Biochemist: The target is a SET domain-containing protein from the Microgenomates group: MYLPIKIGLSPTLKIRGIIAVEDICKDQIIERCPILLIEVKQESLIKDTPLNNYIFEWNKEYIAIVLGYGSLYNHSYRPNARYAHNYQDKLTIFRAIKDIKKGEEIFVNYNYVPTSKAKLDLEISSLDKTYNTKRLGKVR

The starting nanobody, numbered sequentially along its chain, is: QVQLQESGGGLVQPGGSLRLSCAASGSLDDLFYVGWYRQPPGKQREWVATISNVDRTLYADSVKGRFAISRDNAKNTVYLQMNDLKPEDTAVYYCNALHNGDLSWGQGTQVTVSS

In silico complex, binder last:
């Protein structure tokens, strides 16, 4: 199955981001991501690793690492997509909430609700610094 | 698809309080989040508050400090406690939830704040 996305350089954030490689319609599923569950009691074991910047809340017992490209979508307070967990199938689903043109970056709001303006407790500037230089050499 | 039913709306004086209920047809543990929205007369539906599966709460600036969202898993119900109500809070209030990636809406309950 082909995905309508690629990894690229976020023009505004200067880190890896997810770029549309074709037009994506409003309400289209962009990606169904498998997940890895980690017990909340084990979260302290990953605190000082890069994984700490890529975890998702799952439920009261678990946090998740979202596989596929799922941990690489960047945050915006004006997103063009949203994510939601499917607890039965253990997936995280990324879906467009407006039309997305080829070449646009795909953003979600990390606060769940696309319209939320709540301040993040995550430093976006610290994300993915080890990969930025490698990405710049292959931009489009 | 989850079914959602709002209740608790009514007529109240400015400064008064109401508690809205959103009853879900299944377990709240299967829902990614439950949100409250409202549609004032002649206006577009707007977000009010959300509670996530880890009890993280989020509020629109216009209701922060006056409204409180909570959940009761035993009753599969999410509540919106609305205090210090103002005429601007007059609207049809809707709850919604994400279930398996799909968004479901209730039918709405009318709240009217009038002297």

Structural biologist: All structures and binding effects here are model predictions, not experimental findings.

Biochemist: What do D29->M in the nanobody's CDR1 and N53->Y in CDR2 do?

Structural biologist: They give a large predicted loss. D29 only grazes target Y87, while N53 hydrogen-bonds to it and rests against target N59. The variant cannot be placed reliably, and neither edit can be blamed individually. The starting design remains the template.

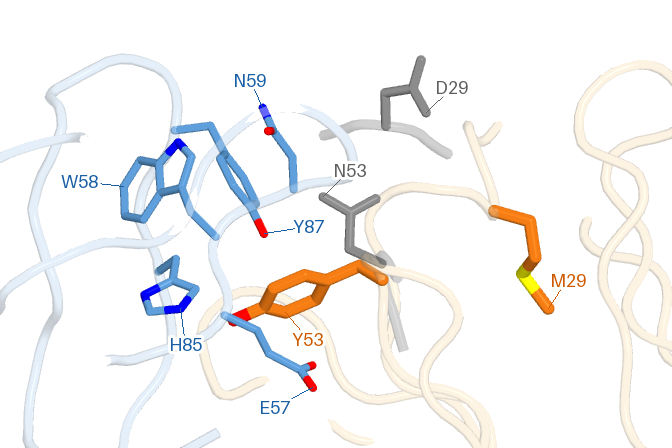
D29->M and N53->Y near target N59 and Y87, with old side chains gray, new ones orange and target residues blue. These views use one predicted model apiece and draw its polar contacts as dashes; a bond that most other predictions lack is treated as absent in the text.

Biochemist: And D55->F in CDR2?

Structural biologist: A predicted loss. D55 forms a salt bridge with target K60, and with phenylalanine the binding position becomes uncertain. A bulky, oily ring may suit that charged spot poorly.

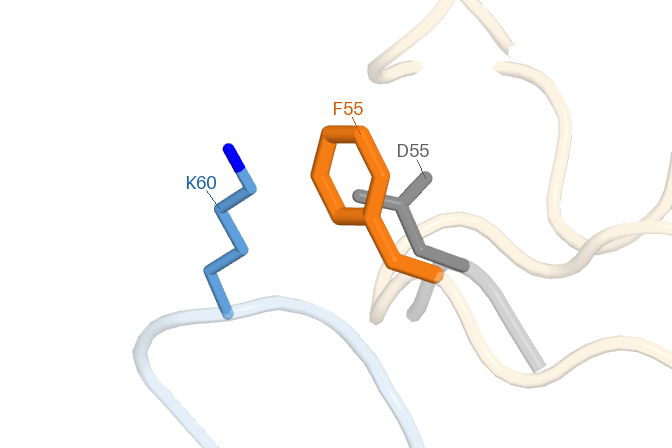
D55->F beside target K60.

Biochemist: What about T50->S, also in CDR2?

Structural biologist: That brings a large predicted gain and becomes the template. Threonine presses against target V113, whereas serine, a methyl group smaller, hardly reaches it. Binder L58 now meets V113 and binder F32 reaches target E57, although binder D102 loses its salt bridge to target R95. Removing the methyl may let the surfaces settle together differently.

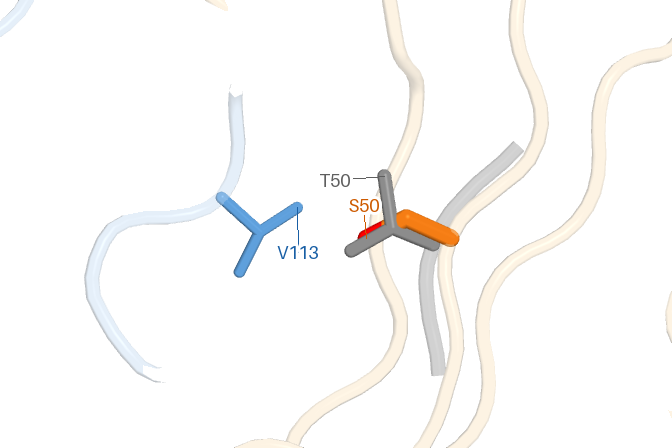
T50->S beside target V113.

Biochemist: How does L58->F in CDR2 fare?

Structural biologist: The predicted loss is large. Leucine fits against target N111 and V113, and phenylalanine leaves no dependable arrangement. The ring is also hydrophobic, so its size or shape is the likelier problem.

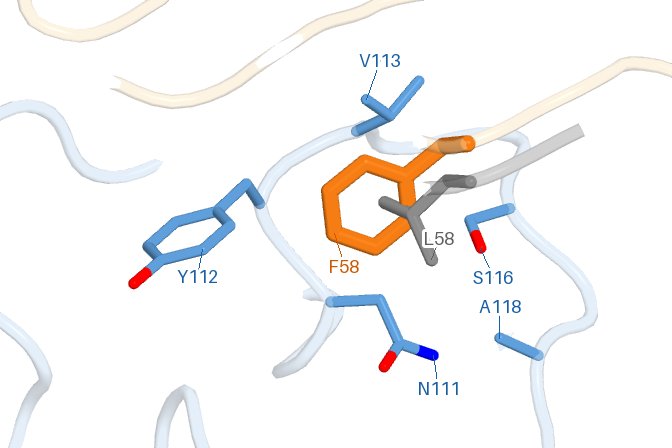
L58->F near target N111, Y112 and V113.

Biochemist: Suppose Y33->W in CDR1 comes with N53->D.

Structural biologist: Together they cause a large predicted loss, with no reliable placement. Y33 lies against target Y112, and N53 hydrogen-bonds to target Y87 and the W58 backbone. Tryptophan adds bulk and aspartate cannot donate hydrogen bonds, so either could be responsible.

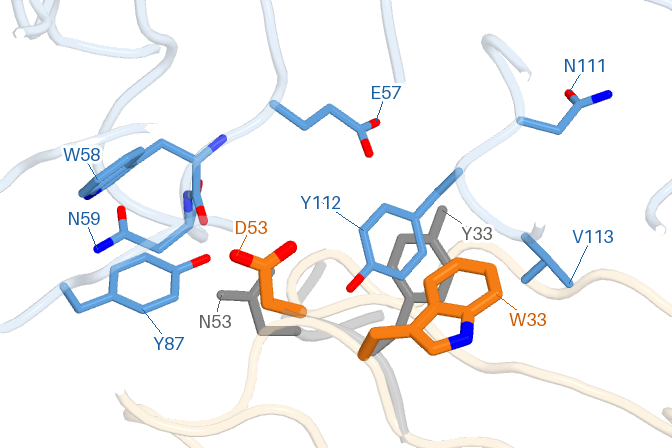
Y33->W and N53->D near target W58, Y87 and Y112, with the variant laid onto the earlier design's pose.

Biochemist: And F32->R in CDR1 with N53->W?

Structural biologist: Another large predicted loss. F32 nestles among target E57, Y83, H85, Y87 and Y112. The pair puts a charge into that mostly aromatic patch and replaces N53's small amide with a big ring. Where the variant would sit is unclear.

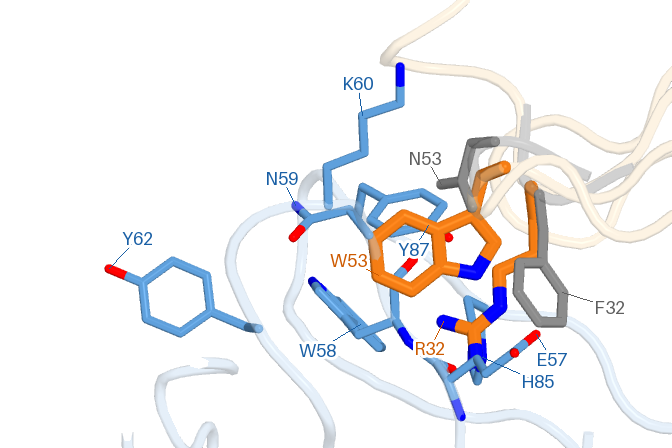
F32->R and N53->W near target E57, H85 and Y87, with the variant laid onto the earlier design's pose.

Biochemist: What of F32->V with L98->Y in CDR3?

Structural biologist: This pair shows a large predicted loss. Valine keeps target H85, Y87 and Y112 but misses E57 and Y83. Tyrosine retains leucine's contact with target A84 and adds R82. An underfilled aromatic patch is plausible, though the edits aren't separated.

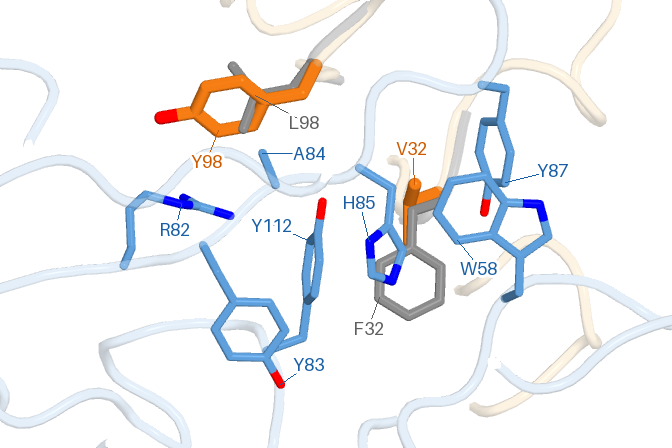
F32->V and L98->Y near target R82, A84, H85 and Y112.

Biochemist: How about D30->I in CDR1 with D55->S?

Structural biologist: The result is a large predicted loss, without a trustworthy pose. D30 only brushes target Y87, and serine cannot keep D55's salt bridge to target K60. Both edits remove negative charge, but the contacts don't establish the cause.

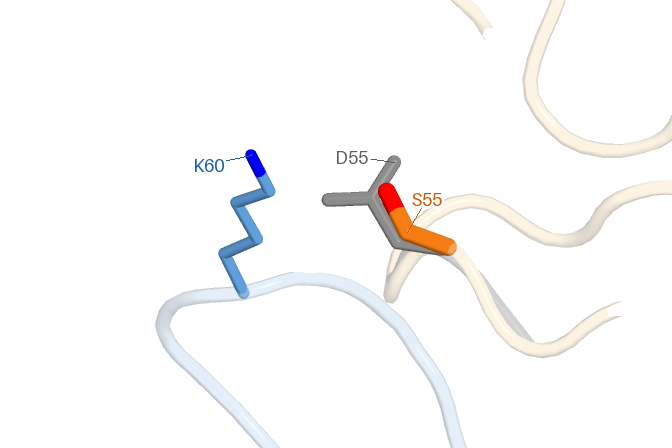
D55->S beside target K60, with the variant laid onto the earlier design's pose.

Biochemist: What happens with Y33->F and, in CDR3, G101->A?

Structural biologist: A predicted gain, and both enter the template. Phenylalanine still lies against target Y112, so that contact needs no hydroxyl. Glycine scarcely meets target R95, while alanine settles against target I93. That small hydrophobic contact may help, but the credit belongs to the pair.

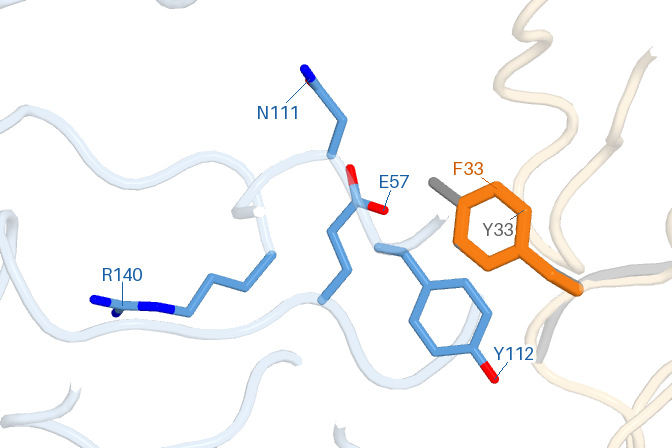
Y33->F near target N111 and Y112.

Biochemist: And N100->Q in CDR3?

Structural biologist: The prediction is essentially unchanged, so the template stays. Asparagine touches target N86 and hydrogen-bonds to Q88. The longer glutamine bonds to the backbone of target Y87 and Q88, and its own backbone bonds to N86. Extra hydrogen bonds may merely replace those made with water.

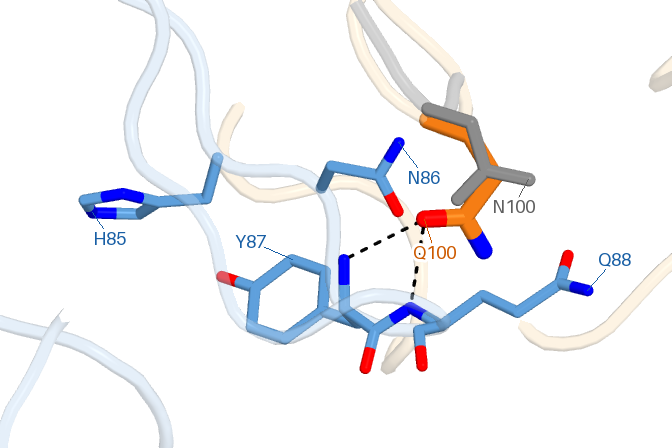
N100->Q beside target N86, Y87 and Q88.

Biochemist: What does F32->Y do?

Structural biologist: It makes no appreciable predicted difference and isn't kept. The ring holds its contacts with target E57, H85, Y87 and Y112, and the hydroxyl adds a hydrogen bond to E57. The patch seems to accept either ring.

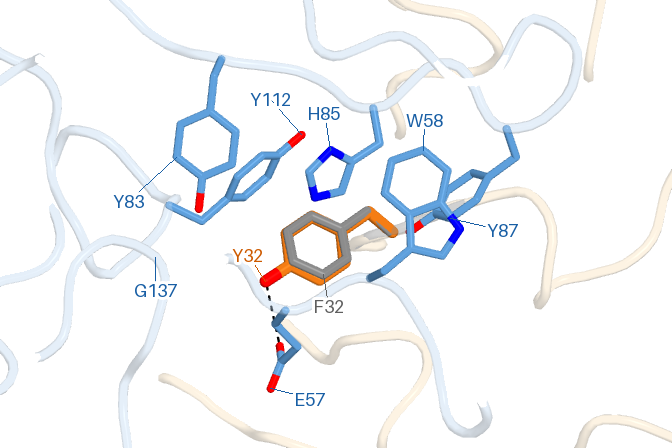
F32->Y among target E57, H85, Y87 and Y112.

Biochemist: And D55->F combined with L58->S?

Structural biologist: A large predicted loss follows, and the placement is uncertain. The edits remove the partner for target K60 and the leucine covering target N111 and V113. D55->F was already unfavorable alone, so serine's share is unknown.

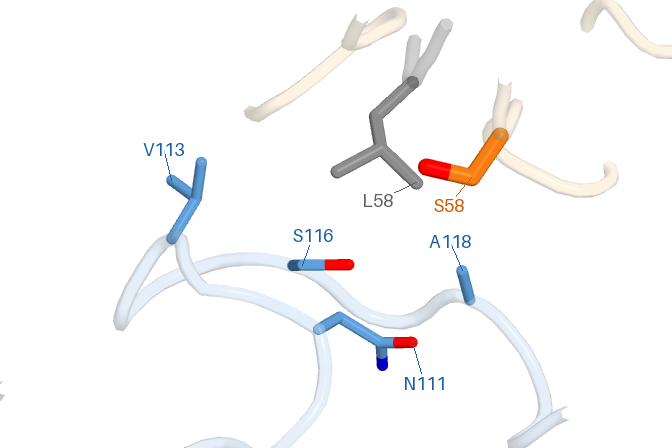
L58->S near target N111 and V113.

Biochemist: What about L98->D together with N100->Q?

Structural biologist: They yield a predicted gain and join the template. Aspartate keeps leucine's contact with target A84, adding a salt bridge to R82 and a hydrogen bond to Y112. Glutamine again engages target N86 through Q88, and binder A101 forms a backbone hydrogen bond with target H85. Since N100->Q alone was neutral, aspartate's polar pairing probably drives the gain, perhaps with glutamine's help.

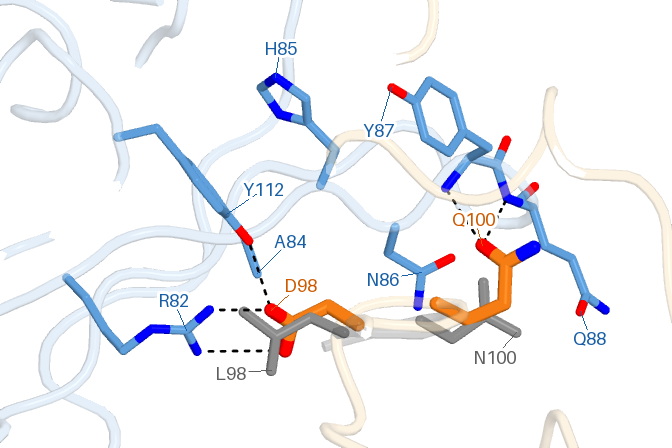
L98->D and N100->Q near target R82, N86, Q88 and Y112.

Biochemist: How do F32->W and N53->L fare?

Structural biologist: They produce a large predicted loss. Tryptophan makes no lasting contact where phenylalanine filled the aromatic patch. Leucine touches target Y87 but forfeits asparagine's hydrogen bonds to it and the W58 backbone. Binder L58 and D98 also lose contacts, suggesting a wider shift.

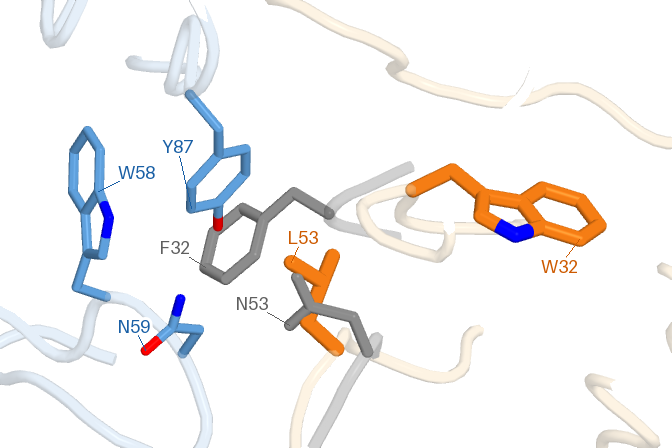
F32->W and N53->L near target W58, N59 and Y87, with the old binder laid onto the new pose.

Biochemist: And S50->A with D55->S?

Structural biologist: The predicted outcome is about level, and the template stands. Alanine, like serine, only skims target V113. Serine at 55 gives up the salt bridge to target K60, so that bridge appears dispensable here, at least alongside this alanine.

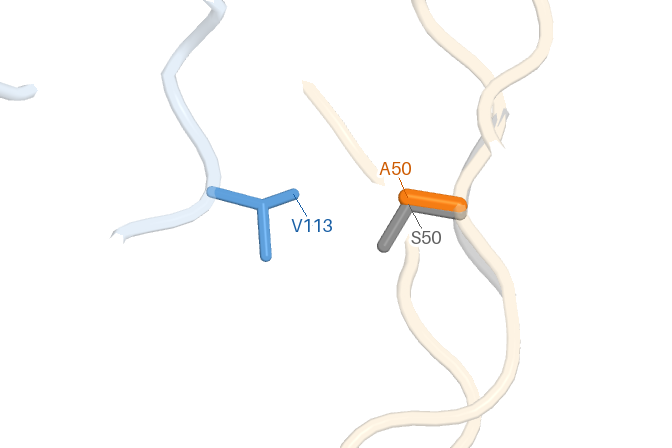
S50->A beside target V113.

Biochemist: What about F32->L with D55->E?

Structural biologist: Here the predicted loss is large. Leucine retains target H85 and Y112 but loses E57, Y83 and Y87. Glutamate keeps the charge yet hardly contacts target K60. Because that bridge seems dispensable, the missing ring is the likelier cause, though it isn't isolated.

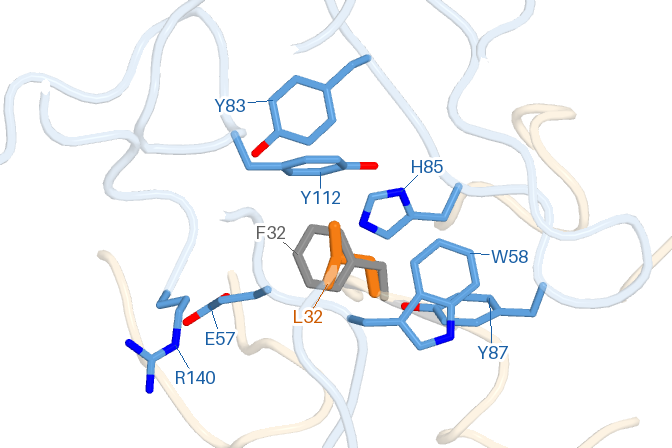
F32->L among target E57, Y83, H85, Y87 and Y112.

Biochemist: And D30->Y?

Structural biologist: No real predicted change, so it isn't adopted. Tyrosine leans on target Y87, which aspartate only brushed, while binder R56 loses its contact with target R140. The added contact brings no evident benefit.

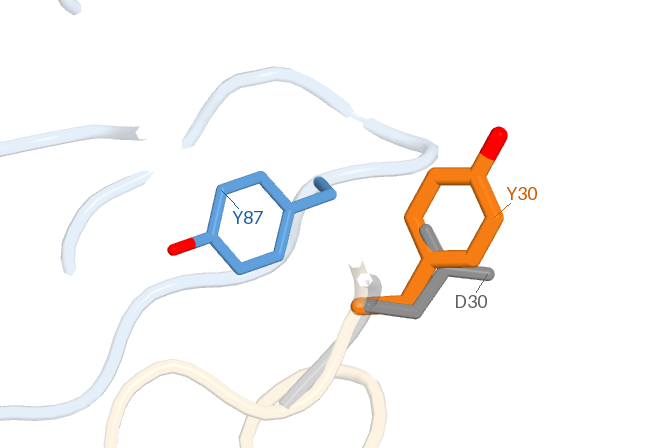
D30->Y beside target Y87.

Biochemist: Which design comes out best overall?

Structural biologist: The template carrying Y33->F, T50->S, L98->D, N100->Q and G101->A, a large predicted gain over the start, with a confidently modelled interface: QVQLQESGGGLVQPGGSLRLSCAASGSLDDLFFVGWYRQPPGKQREWVASISNVDRTLYADSVKGRFAISRDNAKNTVYLQMNDLKPEDTAVYYCNADHQADLSWGQGTQVTVSS

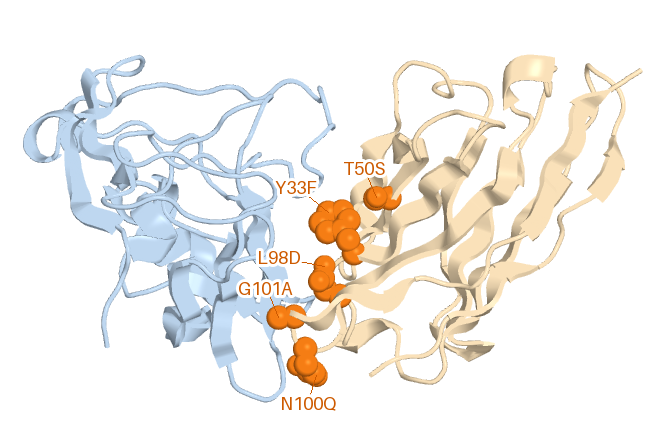
The final complex, with the target pale blue, the binder pale orange and side chains that differ from the start as orange spheres.

Biochemist: So what does this target want from a binder?

Structural biologist: The predictions favor phenylalanine or tyrosine at binder position 32, filling the patch around target H85, Y87 and Y112, and phenylalanine at 33 against Y112. In CDR2, they favor a small residue at 50 and leucine at 58 beside target V113, which framework W47 also covers. N53 supplies hydrogen bonds to target Y87 and the W58 backbone, and binder R56 pairs with target E57. In CDR3, they favor aspartate at 98 facing target R82, an amide at 100 along target N86 to Q88, and alanine at 101 against target I93.

They disfavor threonine at 50 and phenylalanine at 55 or 58. Every variant replacing N53, or putting anything but phenylalanine or tyrosine at 32, also shows a predicted loss, although those edits always came in pairs.